# Comparing nanobody variants against a MerR family regulator

The target is a MerR family transcriptional regulator from Acidobacteriota.

Target sequence: MPLTVTNLARACGLSRSTVLYYESMGLLKAARRGTGNYRVYGERDLQRLRQVCLYRGAGLKLGDIRSILDRPLSDAAGVLERRLVELSGEIERLRDHQRAIARLLKKTDQLRRLPMVTKEKWVEIMKAAGFSAEDMHRWHAEFEKSAPQEHQEFLEFLHIPAEEVRSIRERSR

Starting nanobody: QLQLVESGGGLVQAGGSMRLSCAASRNVYGFMVGWHRQAPGKQRELVAKIFFKLIGYADSVKGRFTISRDNTKNTVYLQMNSLKVEDTAVYYCAAVSFREAELYWGQGTQVTVSS

Computed backbone of the complex, before any changes:
Amino acid sequence: MPLTVTNLARACGLSRSTVLYYESMGLLKAARRGTGNYRVYGERDLQRLRQVCLYRGAGLKLGDIRSILDRPLSDAAGVLERRLVELSGEIERLRDHQRAIARLLKKTDQLRRLPMVTKEKWVEIMKAAGFSAEDMHRWHAEFEKSAPQEHQEFLEFLHIPAEEVRSIRERSR
Amino acid sequence: QLQLVESGGGLVQAGGSMRLSCAASRNVYGFMVGWHRQAPGKQRELVAKIFFKLIGYADSVKGRFTISRDNTKNTVYLQMNSLKVEDTAVYYCAAVSFREAELYWGQGTQVTVSS
């Protein structure tokens, strides 16, 4: 059954303009034209659009998605791995920016007015939850043992410098 | 958002037992969950905590209170045995989310231990 742009967009939960943008970027093949000069798509176009949505949901750039869809499956792992590395770098840069802003706000004595997470704020939360200094060591050890990746992410979330994060995690093993 | 609802409080004779329940609106495995209590005119104090396999108790309740978790019911329990009059307080469930940077409290449940 031929599909219009509107039908194709509905099937994937997208706007018409998004589908047309994807066509212009080469993610969908140029549509055939039907009577009255409207775009006509087929089942292969729907399958391809669903794949685009899958990769977009995973955070891939449109150019990378096009590369994956046009090449043998063996190329996809390399693209995905490269994107993971890129995302890790972007996260670190954004965390550096957060740390820089937190330092500036501390100088202006405005830190307590913002809903932001700092090492000092977390110490307050832990004290309110009844943690002593001795509890903090056991807590880090249990966190590292039970969920090491989550422990890494939490320490980074607190804007702790990478060298100190490594030291904390090594002592928690 | 996380909602915590305590239940199981009430009146009990000294030496008796009682189990408190803290029902969470979602899975709290990976949260630090604690039971706190506040007696009239006193500050709130932690009595028991659980974080993954780490369990801790205040000295005043060691050997008498037991914290446990049932992840299938999203519920944390406080079993209180050998209750004393000084255990009389409002008991609160609290949970710390590291992913959300939040501390959540329940509304509390009254425990009254009569002599």
């Amino acid at each position: 059954m031929p599909l219009t742009v509107t039908n194709l967009a509905r099937a994937c939960g997208l706007s018409r303009s998004t589908v047309l943008y994807y066509e212009s970027m080469g993610l969908l093949k140029a549509a055939r034209r039907g009577t009255g000069n409207y775009r006509v798509y087929g089942e292969r176009d729907l399958q391809r659009l669903r794949q685009v949505c899958l990769y977009r949901g995973a955070g891939l750039k449109l150019g990378d998605i096009r590369s994956i869809l046009d090449r043998p499956l063996s190329d996809a792992a390399g693209v995905l791995e490269r994107r993971l590395v890129e995302l890790s770098g972007e996260i670190e840069r954004l965390r550096d920016h957060q740390r820089a802003i937190a330092r500036l706000l501390k100088k202006t004595d405005q830190l307590r007015r913002l809903p932001m997470v700092t090492k000092e704020k977390w110490v307050e939360i832990m004290k309110a939850a009844g943690f002593s200094a001795e509890d903090m060591h056991r807590w880090h050890a249990e966190f590292e043992k039970s969920a090491p990746q989550e422990h890494q992410e939490f320490l980074e979330f607190l804007h702790i410098p990478a060298e100190e994060v490594r030291s904390i995690r090594e002592r928690s093993r | 958002q996380l909602q915590l609802v305590e239940s199981g409080g009430g009146l009990v004779q000294a030496g008796g037992s009682m189990r408190l329940s803290c029902a969470a609106s979602r899975n709290v495995y990976g949260f630090m969950v604690g039971w706190h209590r506040q007696a009239p005119g006193k500050q709130r104090e932690l009595v028991a905590k659980i974080f993954f396999k780490l369990i801790g108790y205040a000295d005043s309740v060691k050997g008498r209170f037991t914290i446990s978790r049932d992840n299938t019911k999203n519920t944390v329990y406080l079993q209180m045995n050998s209750l004393k009059v000084e255990d009389t307080a409002v008991y609160y469930c609290a949970a710390v989310s590291f992913r959300e940077a939040e501390l959540y409290w329940g509304q509390g449940t009254q425990v009254t231990v009569s002599s």

All structures and binding effects described here are computed predictions that only experiments could confirm.

Step 1. What does S97->D do in CDR3 of the starting nanobody, our first reference? Result: It is predicted to destabilize the complex severely. S97 only grazes the target's W122, and the variant cannot be placed reliably on the target. A negative charge may be costly beside this hydrophobic patch, but that is an inference. The reference keeps serine.

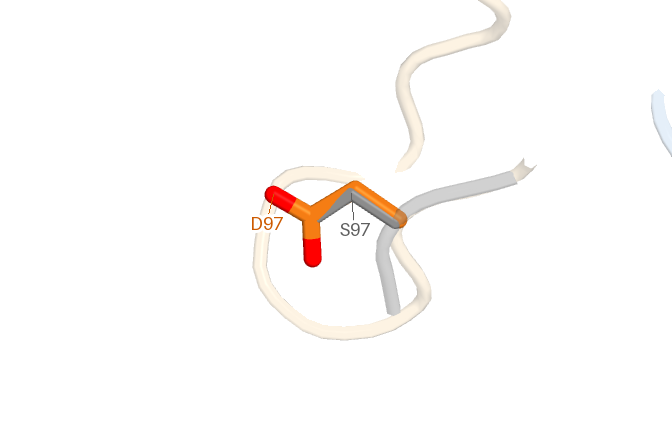
S97->D overlaid on the reference pose, with the old side chain gray and the new one orange; target residues, blue in close-ups, are too distant to appear here. Throughout, dashed lines are the polar contacts of just the one model drawn; a bond that most other predictions lack is treated as absent in the text.

Step 2. What about adding a hydroxyl next door, with F98->Y? Result: The mutation is predicted to stabilize the complex. F98 sits among the target's W122, W139, F143 and F154. Tyrosine keeps these contacts except W139 and adds a hydrogen bond to the target's E150, so it seems to suit an aromatic pocket with an acidic rim. The binder's H36 also gains a hydrogen bond to the backbone of target A129. This variant becomes the reference.

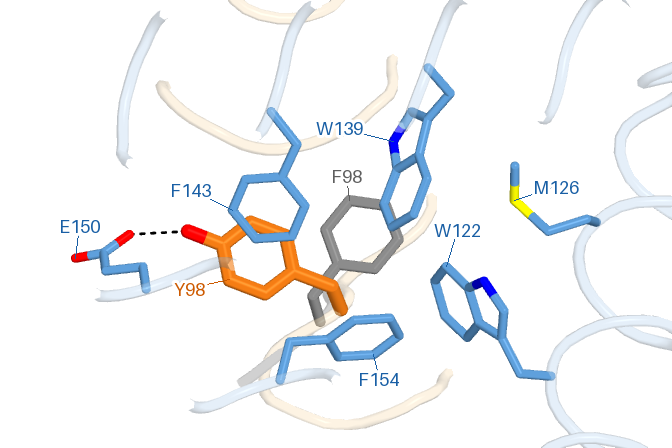
F98->Y with target residues W122, W139, F143, E150 and F154.

Step 3. How do F51->W and K53->N fare together in CDR2? Result: The pair is predicted to be helpful. The larger ring at 51 trades the target's E142 and F143 for F131 and D135, stays against W139 and hydrogen bonds to the D135 backbone. Position 53 loses its backbone hydrogen bond to target E142, while the binder's G30 gains one to target W139. Neither mutation can be credited alone, and both enter the reference.

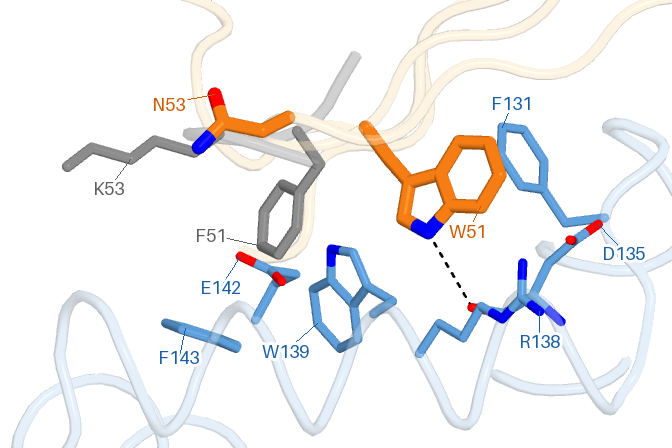
F51->W and K53->N with target residues F131, D135, W139, E142 and F143.

Step 4. What follows from G30->M in CDR1 and Y98->A in CDR3? Result: They are predicted to be very harmful. In the reference, the G30 backbone hydrogen bonds to the target's W139, and Y98 rests against W139, F143 and F154. The variant has no dependable binding geometry. Alanine probably leaves the aromatic pocket empty, though methionine could also crowd CDR1. Neither is kept.

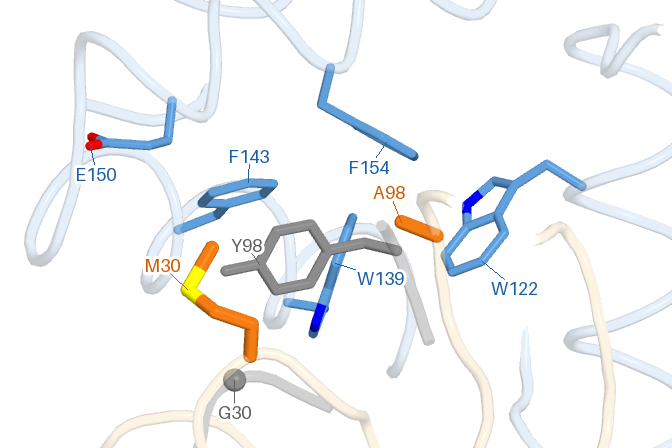
G30->M and Y98->A with target residues W122, W139, F143, E150 and F154.

Step 5. What if G30->F is paired with F52->I in CDR2? Result: This is predicted to destabilize the complex greatly. Position 30 loses its hydrogen bond to the target's W139. Where F52 lay against target W139, E142 and F143, isoleucine only brushes E142 and S146. The nanobody shifts, bringing its K49 near the target's similarly charged R138. Either mutation could drive the shift, and the reference stands.

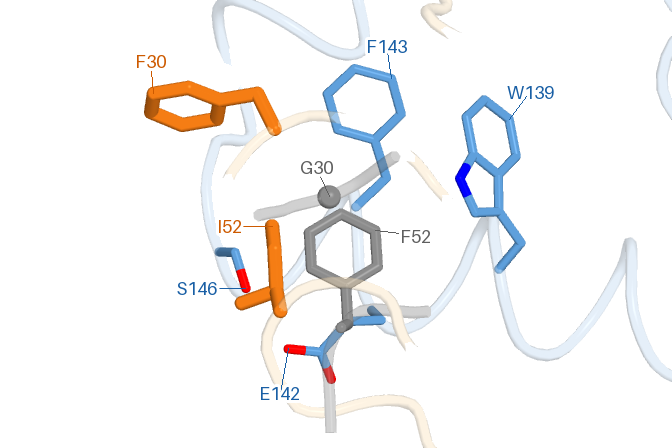
G30->F and F52->I with target residues W139, E142, F143 and S146.

Step 6. How does CDR3 respond to Y98->T with L103->I? Result: The combination is predicted to be strongly harmful and is dropped. Y98 had contacted the target's W139, F143 and F154, and L103 its A128, but no trustworthy arrangement emerges for the variant. Threonine is plausibly too small to replace the ring, although isoleucine's share is unknown.

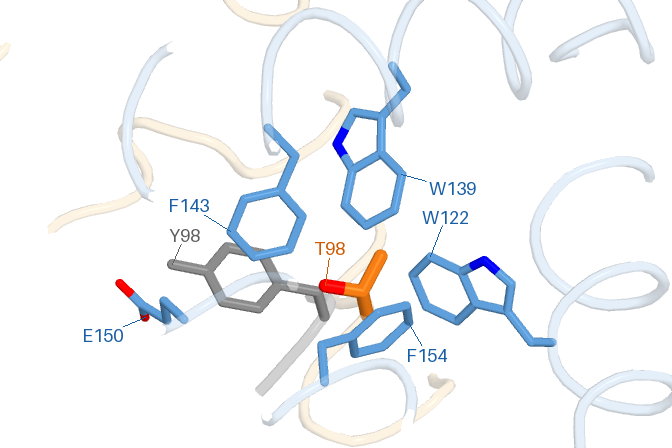
Y98->T overlaid on the reference pose, with target residues W122, W139, F143, E150 and F154.

Step 7. What happens with M32->P in CDR1 and the reversal W51->F? Result: Together they are predicted to stabilize the complex. Proline touches the same target residues as methionine: M126, F131 and W139. F51 gives up tryptophan's hydrogen bond but retains the target's F131, D135 and W139 and adds R138. The binder's V96 also reaches target M126. Smaller side chains may let the surfaces settle together, though their separate effects are unresolved. This is the new reference.

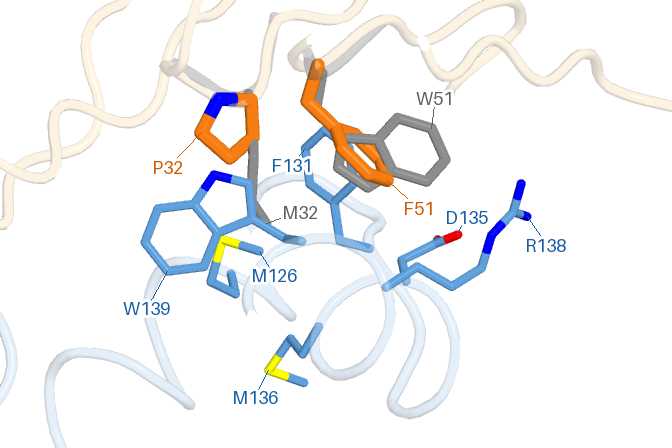
M32->P and W51->F with target residues M126, F131, D135, R138 and W139.

Step 8. What do Y29->F and G30->A do in CDR1? Result: They are predicted to be harmless, with no clear gain. Position 29 loses only a faint contact with the target's S146, and A30 preserves the backbone hydrogen bond to target W139. There appears to be room for a methyl group here. The reference keeps Y29 and G30.

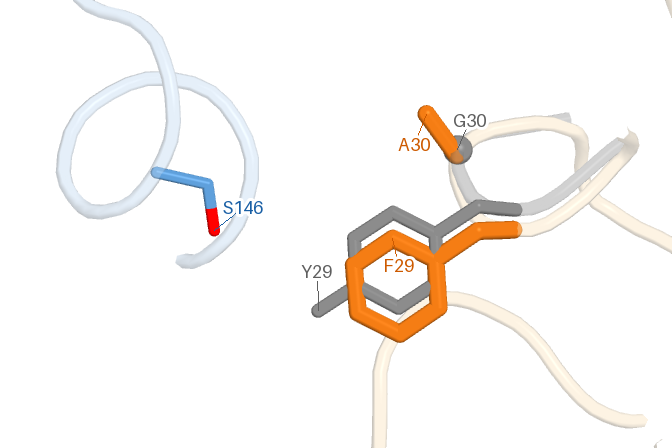
Y29->F and G30->A with target residue S146.

Step 9. What is the effect of L103->N alone? Result: It is predicted to be harmful. Leucine rests on the target's A128 and A129, whereas asparagine just skims I125 and A129. The binder's V96 also loses contact with target I125. A polar amide is probably a poorer partner for these nonpolar side chains, and leucine stays.

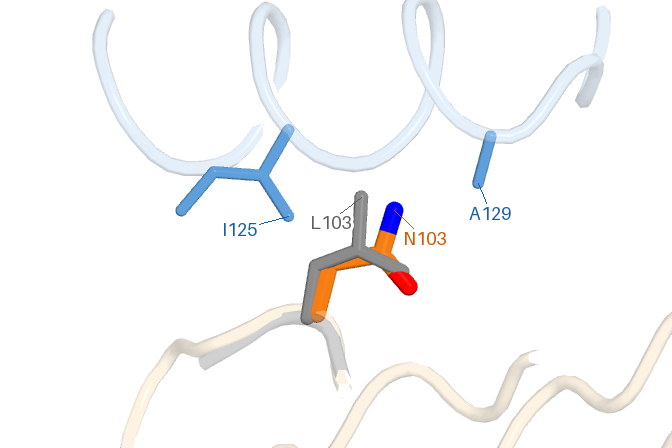
L103->N with target residues I125 and A129, the reference overlaid on the variant's pose.

Step 10. How does a hydroxyl fare in CDR2, with F52->Y? Result: It is predicted to destabilize the complex sharply. The ring keeps the target's E142, F143 and S146 but leaves W139 for A147. The binder's G30 loses its hydrogen bond to W139, and its F51 slides off target F131. Accommodating the hydroxyl seems to disturb the neighboring contacts, so the substitution favored at 98 does not transfer to 52. The reference is unchanged.

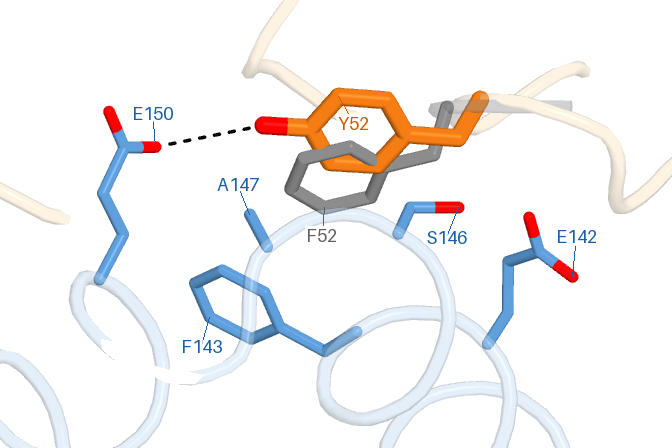
F52->Y with target residues E142, F143, S146 and A147, the reference overlaid on the variant's pose.

Step 11. What comes of R99->V and L103->V in CDR3? Result: The two valines are predicted to be harmful. R99's salt bridge with the target's E150 gives way to a glancing contact with F157. Position 103 moves from target A128 and A129 to I125, which the binder's V96 no longer contacts. Both the lost charge pairing and the altered packing could contribute, and neither mutation is carried forward.

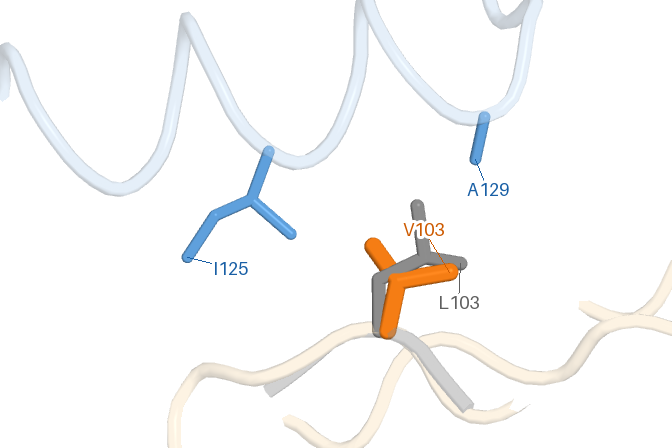
L103->V with target residues I125 and A129, the reference overlaid on the variant's pose.

Step 12. Does it matter which positive residue CDR2 carries, as in K49->R? Result: The swap is predicted to leave stability about the same. Arginine keeps the salt bridge with the target's D135 and the contact with F131, though it no longer packs against D135 and lies near the target's positive R138. The preserved salt bridge may explain the tolerance. Lysine remains in the reference.

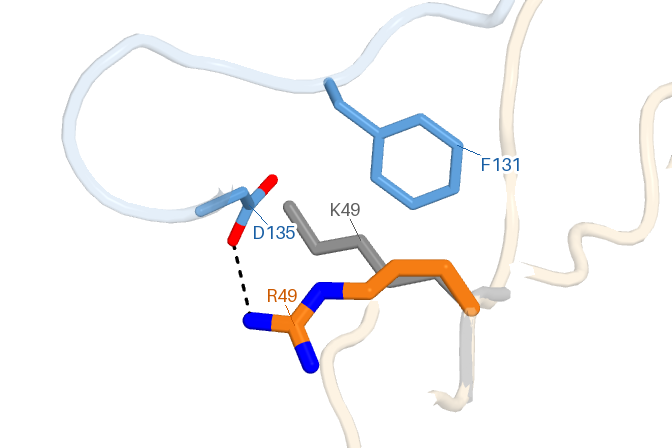
K49->R with target residues F131 and D135.

Step 13. What about V96->K together with L103->V? Result: These mutations are predicted to destabilize the complex severely and are discarded. V96 had nestled against the target's W122, I125 and M126, and L103 against A128 and A129. No reliable bound structure emerges. Burying lysine's charge is the likelier problem, since the step 11 variant could still be placed with V103, but V96->K is not tested alone.

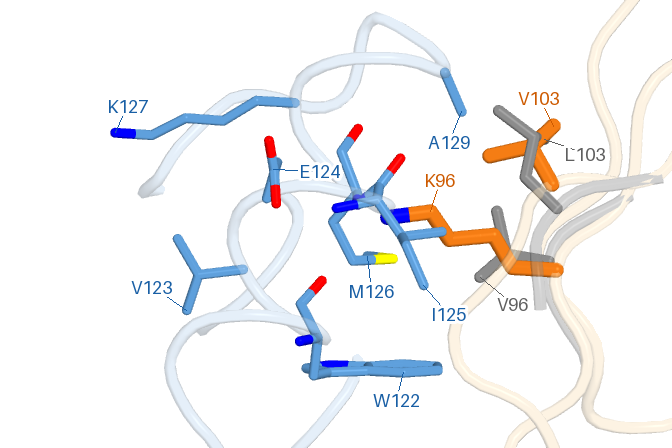
V96->K and L103->V overlaid on the reference pose, with target residues including W122, I125, M126 and A129.

Step 14. How do S97->A and L103->E compare with the reference? Result: They are predicted to be very harmful. Alanine grazes the target's W122 just as serine does. Glutamate leaves target A128 for I125 and hydrogen bonds to the A129 backbone, while the binder's framework residue L46 loses target G130. The new bond may not repay the cost of an acidic group on a nonpolar surface, though alanine could contribute too. Both are set aside.

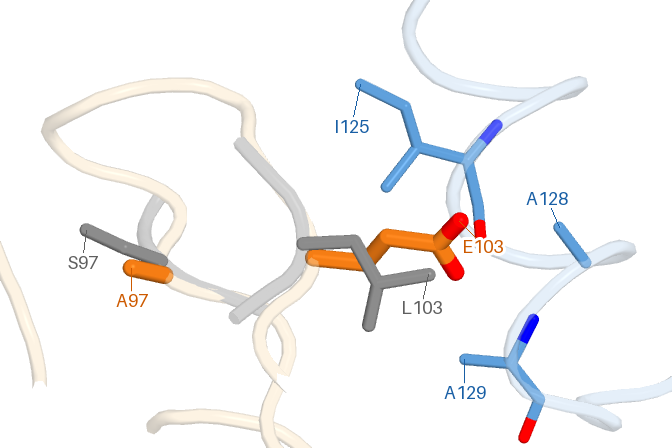
S97->A and L103->E with target residues I125, A128 and A129.

Step 15. Where do P32->V in CDR1 and L54->A in CDR2 lead? Result: The pair is predicted to destabilize the complex. Valine retains the target's F131 and W139 but loses M126, and alanine retains E142 but loses R138. The hydrogen bond from the binder's G30 to target W139 also disappears. Thinner packing at either site could be responsible, and the reference holds.

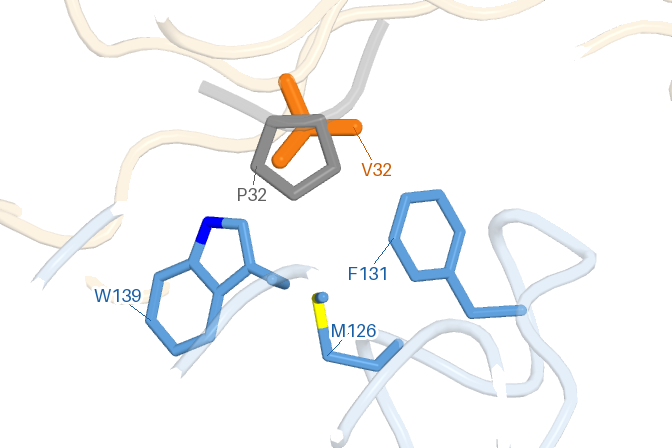
P32->V with target residues M126, F131 and W139.

Step 16. What do Y98->Q and A101->W do in CDR3? Result: They are predicted to be strongly harmful. Y98 had filled the aromatic pocket and hydrogen bonded to the target's E150, while A101 touched its V117. The variant's placement is too uncertain to read contacts from. Glutamine may be unable to replace the ring's packing, and tryptophan may be too bulky. Neither is adopted.

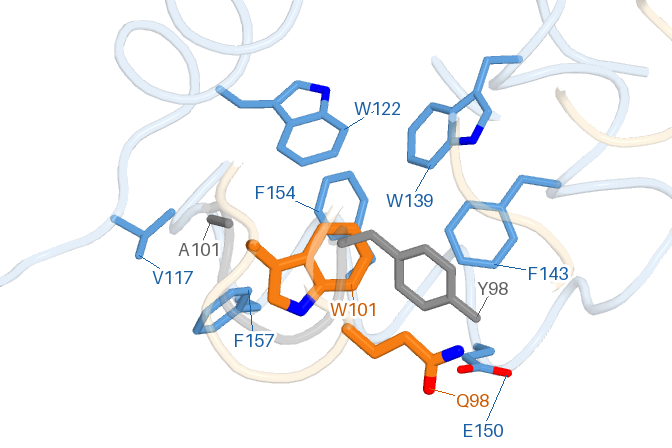
Y98->Q and A101->W overlaid on the reference pose, with target residues including V117, W122, W139, F143 and E150.

The best design overall is the reference from step 7, which carries M32->P, K53->N and F98->Y. It is predicted to form a much more stable complex than the starting nanobody, and its interface is modelled with confidence.

Final nanobody: QLQLVESGGGLVQAGGSMRLSCAASRNVYGFPVGWHRQAPGKQRELVAKIFFNLIGYADSVKGRFTISRDNTKNTVYLQMNSLKVEDTAVYYCAAVSYREAELYWGQGTQVTVSS

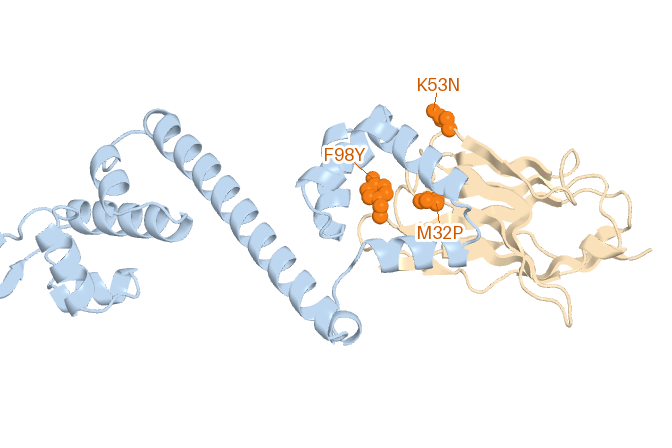
The whole final complex, with the target pale blue, the binder pale orange and side chains that differ from the start as orange spheres.

What does this target want from a binder? The predictions favor closely fitted nonpolar side chains across its helices and the loop around its F131. At binder position 98, they favor tyrosine, which packs among the target's W122, W139, F143 and F154 and hydrogen bonds to E150. At 52, they favor phenylalanine against the target's W139 and F143. The binder's P32 and F51 cover target F131 and W139, while its V96 and L103 supply aliphatic packing along the helix from W122 to A129.

Polar contacts accompany this core. The favored designs have lysine or arginine at 49 facing the target's D135, arginine at 99 facing its E150, and glycine or alanine at 30, where the backbone bonds to its W139.

The clearest things to avoid in the binder, each predicted from a single mutation, are aspartate at 97, tyrosine at 52 and asparagine at 103. Paired mutations also argue, less directly, against removing the ring at 98, adding bulk at 30 or 101, shortening 54, or placing a charge at 96 or 103.